Engineer: The site on this bacterial DUF4258 domain-containing protein mixes greasy and aromatic strand residues with charged loops and helices. How does a nanobody cover the first while accommodating the second?

Target: MLEPPGLRFIRAHVRAKRYRLTTHATTVRLERSITIPALERALLTGEIIERYPHDRPYPSCLVFGWLASGDPLHVVCSRGNIEPALRIVTLYEPEDALWGSDYKTRKVRK

Starting nanobody, numbered sequentially: QVQLVESGGGLVQAGDSLRLSCAASGRTSSVIGMGWFRQALGKEREFVAVINTYDGSTYYTDSVKGRFTISRDNAKNTVYLQMNSLKPEDTAVYYCARADGPPFYKLLDPNYYDYWGQGTQVTVSS

Structure prediction before any mutation:
Amino acid sequence: MLEPPGLRFIRAHVRAKRYRLTTHATTVRLERSITIPALERALLTGEIIERYPHDRPYPSCLVFGWLASGDPLHVVCSRGNIEPALRIVTLYEPEDALWGSDYKTRKVRK
Amino acid sequence: QVQLVESGGGLVQAGDSLRLSCAASGRTSSVIGMGWFRQALGKEREFVAVINTYDGSTYYTDSVKGRFTISRDNAKNTVYLQMNSLKPEDTAVYYCARADGPPFYKLLDPNYYDYWGQGTQVTVSS
């Protein structure tokens, strides 16, 4: 069984350039003008704030990190069984409507 | 701020087709899934169709399989529902909904969705 990606796994794969963005993540990255080095820096220095071992199609986790601007960034990472195993599924700035002021605690449960 | 706007509803006869559209305004970066739910008079809101942003996988309630097709514009956060071979039992208010942030496995649960449109009426006469 695959486990959600951990920080050691994420950072090793980011340093090695062994990861891919989904089409959605690529679109969002470009829309927000987030460079690849900025995304990588957020992943290399961020922390995992949630883990989803039952996620589909593959286990995933949520990384919280910072942009150089001081803005918070959430990055959804998954670990699959097809190379490259690390996938960047989406990224976004956590919205106040859904996340607390620490950017780690969910405000709203549906 | 996120707003969802449905269009394409109307009055049609059994056997007809309709295409619903849902355009999202505001940030689209956190979206993990979009879908259609419907509520017939006197009934609870029910799942119709969902598409995720991970790999574009789609899921349908049994009563619409083979007749309805959900799709998403990958460049926009716009979702469509192509509704073919409509039946009187499909009569309902159709709601577009959007789920933000992980995880993906909860996308069939209407309580998981963060944003909802105002709804568009679909009426299918015999």

Analyst: Every structure and binding verdict here is computed, not measured. We compare each mutant with the template, the best design so far.

Engineer: Take G101F+P103Y in CDR3. G101 grazes target Y92, and P103 rests on target Y52.

Analyst: Predicted affinity decreases sharply, and no reliable pose emerges. Two large rings may crowd the loop or distort its turn.

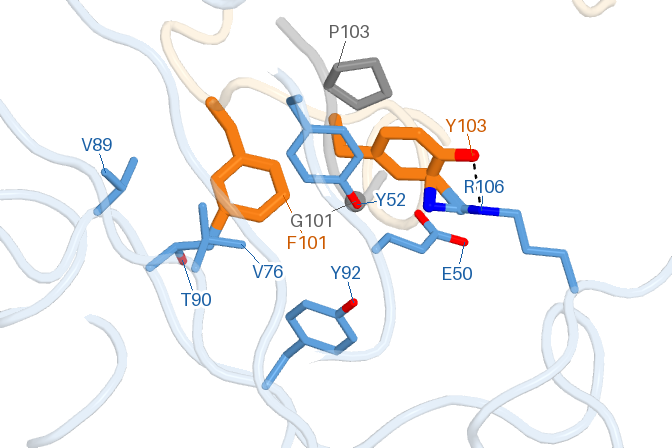
G101F+P103Y near target Y52 and Y92, with old side chains gray, new ones orange and target residues blue. The close-ups each come from a single predicted structure, whose polar contacts are dashed; only those that persist from model to model count as bonds in the text.

Engineer: And R27L+P102K? R27, in CDR1, sits near the like charge of target R32. P102 nestles against target Y52, L62, V76 and Y92, its backbone hydrogen-bonding to R106.

Analyst: It is predicted to bind far worse, without a dependable pose. Lysine probably suits that hydrophobic pocket poorly, though the edits aren't separated.

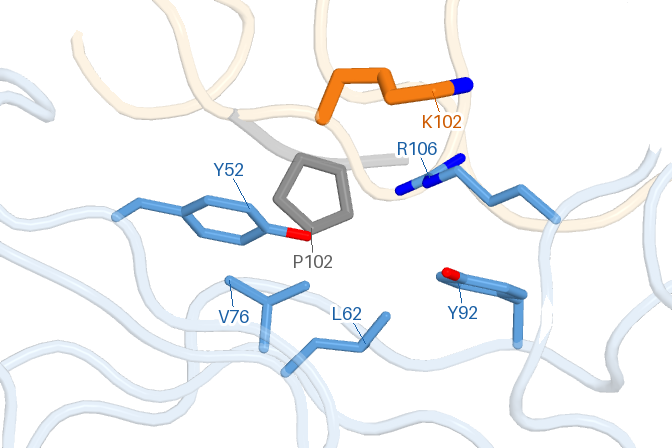
P102K among target Y52, L62, V76 and Y92.

Engineer: What about P103L+Y112G? P103 contacts target Y52, while Y112, also in CDR3, brushes target K110.

Analyst: The predicted effect is strongly negative, and the placement is uncertain. Both edits could loosen the loop.

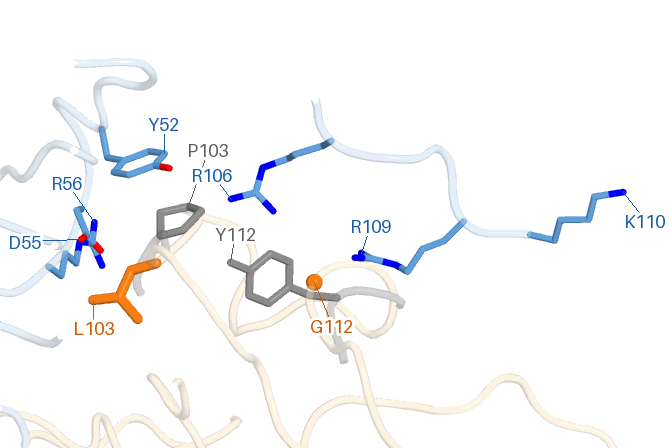
P103L+Y112G near target Y52 and K110.

Engineer: Consider R27N+I32S in CDR1. R27 faces target R32, and I32 has no lasting contact.

Analyst: Predicted affinity increases, making this the template. N27 lightly touches target R32 and E95, S32 has no steady partner, and binder F104 gains target V76. Relief of charge repulsion is plausible, but I32S may contribute.

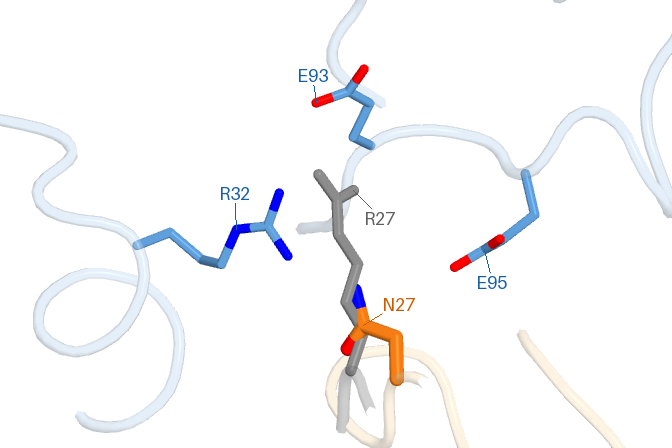
R27N near target R32 and E95.

Engineer: How does P102E+P103Q fare? P102 fills the pocket, and both prolines touch target Y52.

Analyst: It is much less likely to bind, by the model, and has no trustworthy pose. Flexible polar residues presumably sacrifice both rigidity and hydrophobic packing.

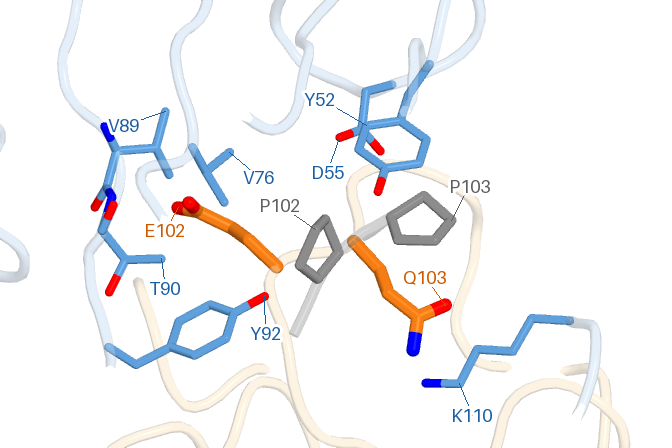
P102E+P103Q overlaid on the earlier pose, near target Y52, V76 and Y92.

Engineer: Take Y105F+Y115G in CDR3. Y105 lies against target H54 and D55, with a backbone hydrogen bond to the latter. Y115 rests on target L98.

Analyst: Predicted affinity decreases. F105 keeps those contacts, but G115 loses L98 and the pose shifts. Binder N27 gains target E95, while D100 and Y112 lose contacts with target K110, and F104 with V76. Removing the ring at 115 is the likelier cause.

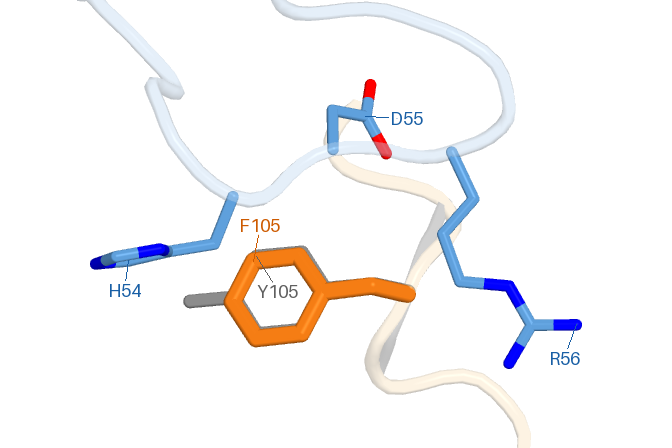
Y105F beside target H54 and D55.

Engineer: And Y54F+D100R? Y54, in CDR2, covers target H24, V89 and T90. D100, in CDR3, touches target L98 and bonds through its backbone to K110.

Analyst: The model predicts far worse binding and offers no firm pose. Arginine near target K110 may be repelled, though the lost hydroxyl could also matter.

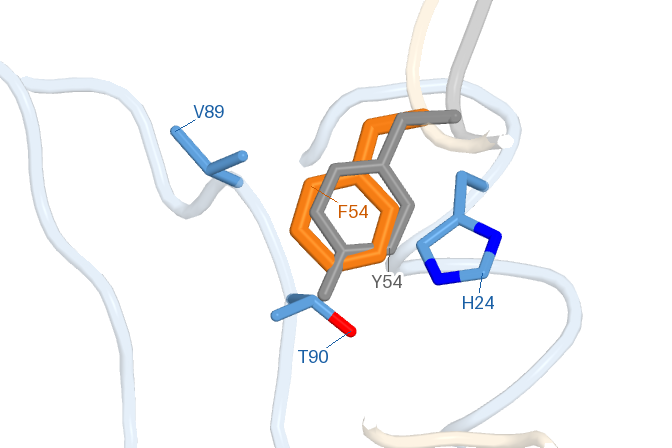
Y54F beside target H24, V89 and T90.

Engineer: What of T53Y+Y105H? T53, in CDR2, has no steady contact in this template. Y105 leans on target H54 and D55.

Analyst: This mutant is predicted to bind better and becomes the template. H105 keeps the contacts and adds a hydrogen bond to target D55, while Y53 has no stable partner. Binder Y54 trades target H24 and T90 for R56, P57 and S78. Histidine's pairing with the acid may help, but neither edit is isolated.

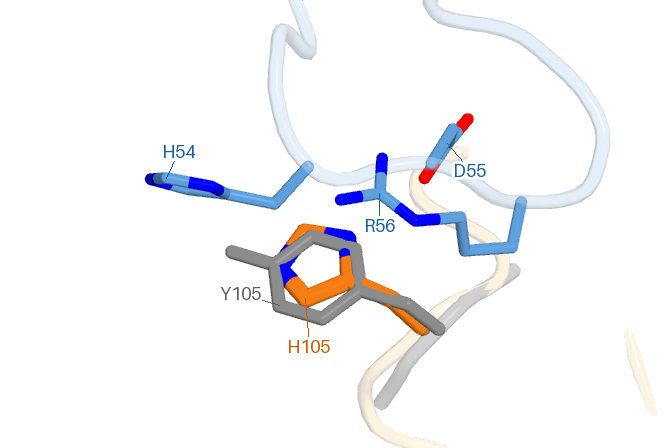
Y105H beside target H54 and D55.

Engineer: Consider D55L+P102K. The binder's own D55, in CDR2, touches target P57, and P102 occupies the pocket.

Analyst: Predicted affinity falls steeply, with no credible pose. P102K has now accompanied two large losses with different partners, suggesting that the pocket resists lysine.

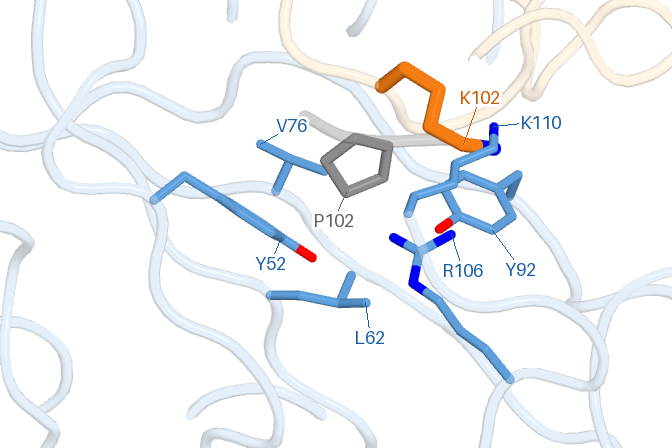
P102K overlaid on the earlier pose, among target Y52, L62, V76 and Y92.

Engineer: How about S29W+Y54F? S29, in CDR1, touches target V28. Y54 meets target R56, P57 and V89, and hydrogen-bonds to S78 and the Y58 backbone.

Analyst: Predicted affinity is essentially unchanged, so the template stays. W29 lies against target R32, F54 against H24, V89 and T90, and binder N27 bonds to target E95. The hydroxyl at 54 looks dispensable here, which points toward D100R in the earlier loss.

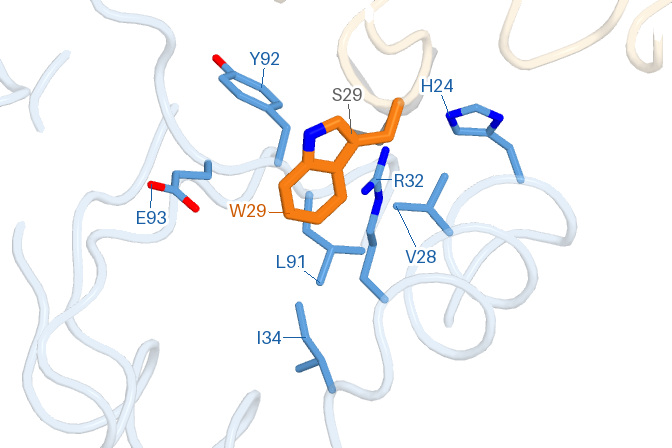
S29W near target V28 and R32.

Engineer: And G101E alone? The glycine only skims target Y92 and K110.

Analyst: The predicted effect is large and negative. E101 reaches target Y92, L98 and W99, hydrogen-bonding to W99, but binder D100 and D114 lose target L98. A side chain here seems to displace its neighbours, so new contacts needn't mean improvement.

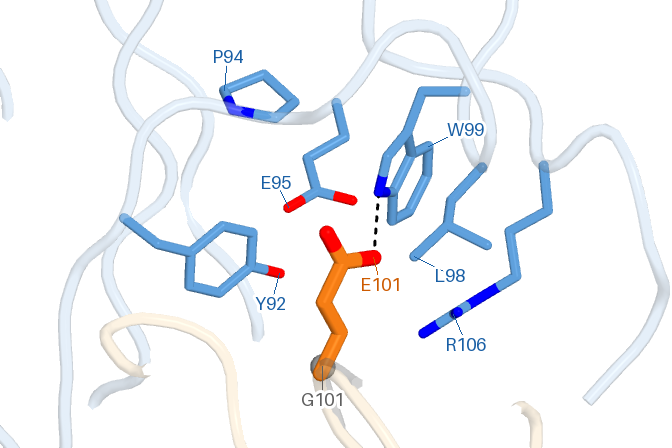
G101E near target Y92, L98 and W99.

Engineer: What does P103L do by itself? The proline now touches target Y52 and K110.

Analyst: It makes binding far less likely, by the model, and leaves the pose unresolved. Leucine is hydrophobic too, so proline's shape or backbone restraint probably matters. This edit could explain the P103L+Y112G result.

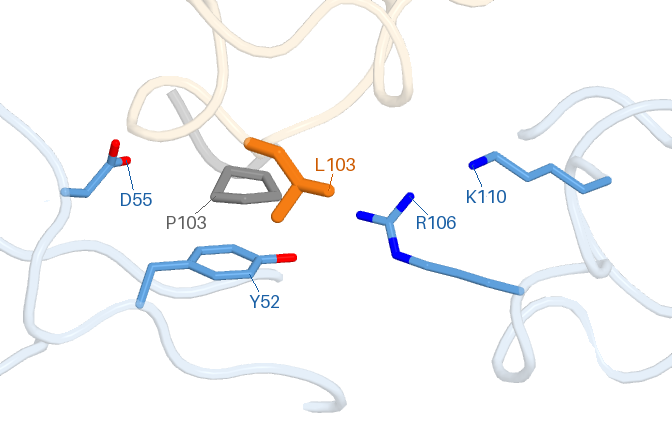
P103L near target Y52 and K110.

Engineer: Take Y54L+P102Y. Y54 spans target R56, P57, S78 and V89, and P102 sits in the pocket.

Analyst: Predicted affinity drops heavily, and no convincing pose forms. Tyrosine may overfill the pocket, although losing the ring at 54 could contribute.

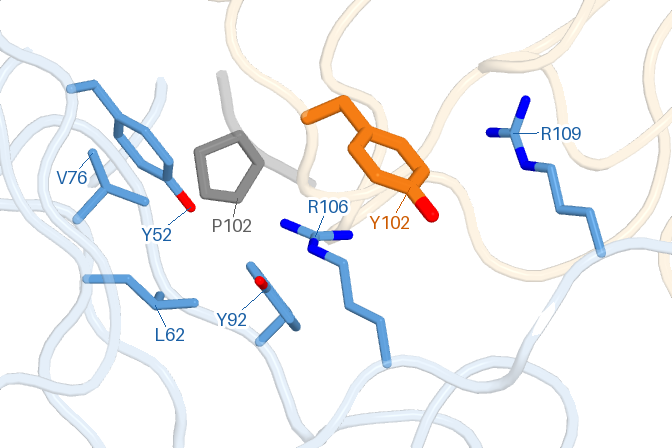
P102Y among target Y52, L62, V76 and Y92.

Engineer: And Y54D+P103G? Y54 has those same partners, and P103 touches target Y52 and K110.

Analyst: It is predicted to bind much worse, with no settled placement. Glycine likely slackens the turn, and aspartate would cover target V89 poorly.

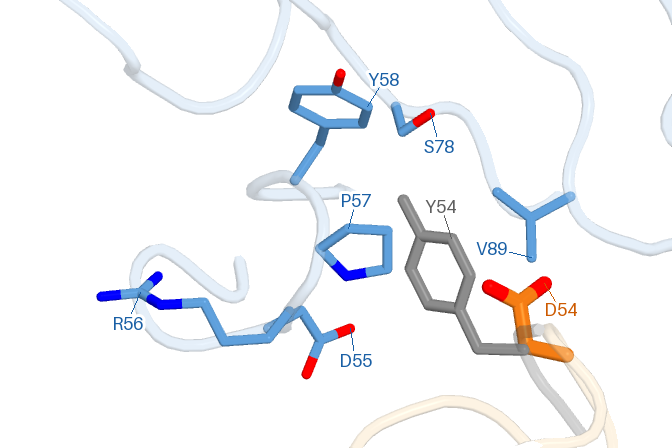
Y54D overlaid on the earlier pose, near target P57, S78 and V89.

Engineer: What about N27F+S29D? N27 grazes target R32 and E95, and S29 touches target V28.

Analyst: The predicted effect is about neutral, and we keep the template. F27 has no steady contact, while D29 retains V28 but approaches the like charge of target E31. Binder T28 bonds to target E95, and Y54 returns to H24 and T90. This edge of CDR1 appears tolerant.

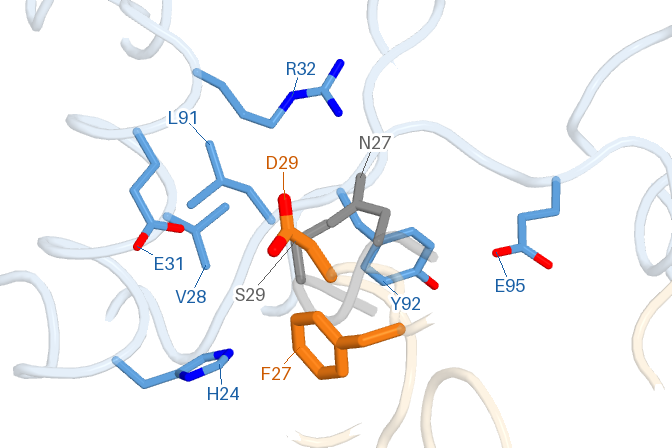
N27F+S29D near target V28, E31, R32 and E95.

Engineer: Consider P102V+Y112W. P102 is in the pocket, and Y112 lies along target K110.

Analyst: Predicted affinity decreases greatly, without a reliable pose. Even small, nonpolar valine may not reproduce proline's turn, but tryptophan's bulk is another possible cause.

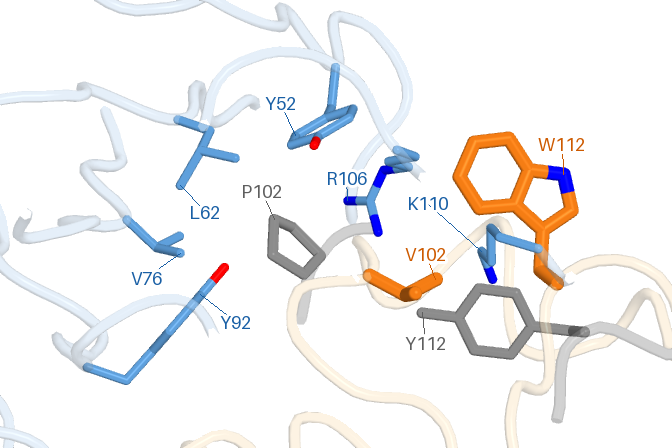
P102V+Y112W near target Y52, Y92 and K110.

Engineer: How does S30E+A99Y fare? S30, in CDR1, rests on target Y92. A99, in CDR3, just reaches target K110.

Analyst: By the model, it is far less likely to bind, and its pose is indeterminate. Either larger residue may lack room, and glutamate might be repelled by target E93 and E95.

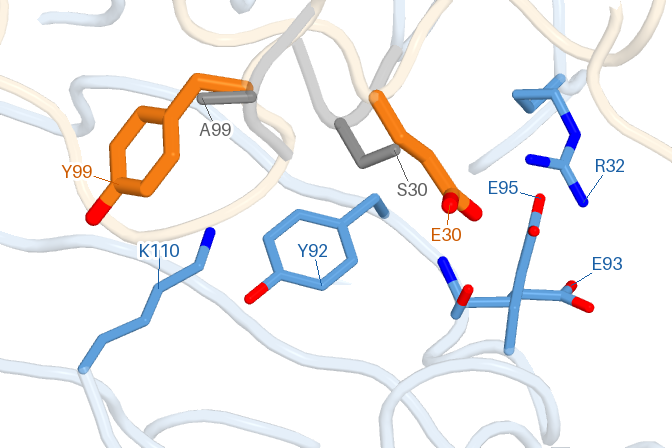
S30E+A99Y overlaid on the earlier pose, near target Y92, E93, E95 and K110.

Engineer: And F104L in CDR3? The phenylalanine lies against target D55 and V89, with a backbone hydrogen bond to that aspartate.

Analyst: The predicted effect is positive, so this becomes the template. L104 keeps only the backbone bond. Binder Y53 gains a backbone bond to target H24, and Y54 swaps R56, P57 and S78 for H24 and T90. A smaller residue may let CDR2 settle, but Y54 moves similarly in the neutral mutants, so its shift alone doesn't explain the gain.

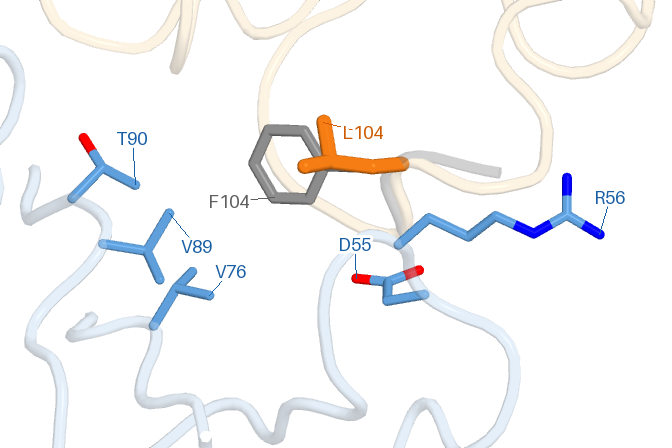
F104L near target D55, V76 and V89.

Engineer: What about Y53H? Y53 has that backbone hydrogen bond to target H24.

Analyst: It is predicted to bind worse. H53 loses the bond and scarcely reaches H24. Tyrosine may help indirectly, by positioning the loop.

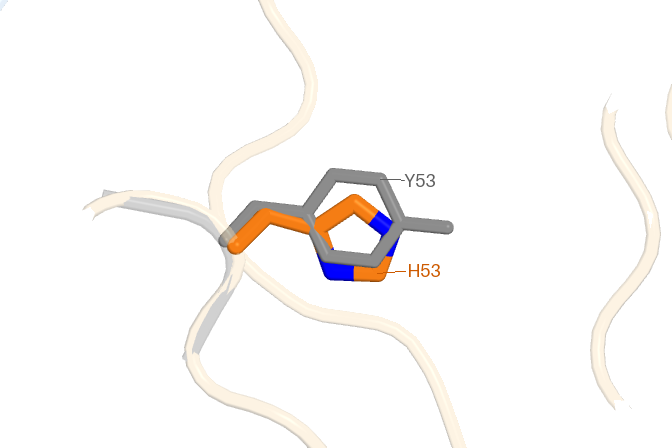
Y53H, with no target residue close enough to be drawn.

Engineer: Which design comes out best overall?

Analyst: The one carrying R27N+I32S+T53Y+F104L+Y105H. It has a confidently modelled interface and is predicted to bind far better than the start.

Final sequence: QVQLVESGGGLVQAGDSLRLSCAASGNTSSVSGMGWFRQALGKEREFVAVINYYDGSTYYTDSVKGRFTISRDNAKNTVYLQMNSLKPEDTAVYYCARADGPPLHKLLDPNYYDYWGQGTQVTVSS

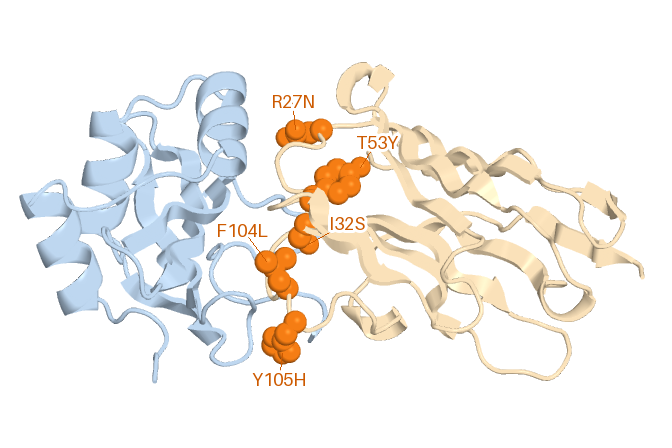
The final complex, target pale blue and binder pale orange, with side chains that differ from the start as orange spheres.

Engineer: So what does this target want from a binder?

Analyst: The predictions favor a compact G101, P102, P103 turn in CDR3, with P102 against target Y52, L62, V76 and Y92. Single edits support keeping G101 and P103, while the evidence for P102 comes from paired edits. Leucine is preferred to phenylalanine at 104, and histidine at 105 offers a hydrogen bond to target D55. Binder D100, Y112, D114 and Y115 cover target L98 and K110, with D114 forming a salt bridge to the lysine.

In CDR2, the predictions favor tyrosine over histidine at 53 and an aromatic ring at 54, by target H24, V89 and T90. In CDR1, they suggest an uncharged residue at 27 and a small one at 30, with latitude at 29. They weigh against bulk, charge or extra flexibility in the CDR3 turn, and probably against placing positive charge near target R32 or K110.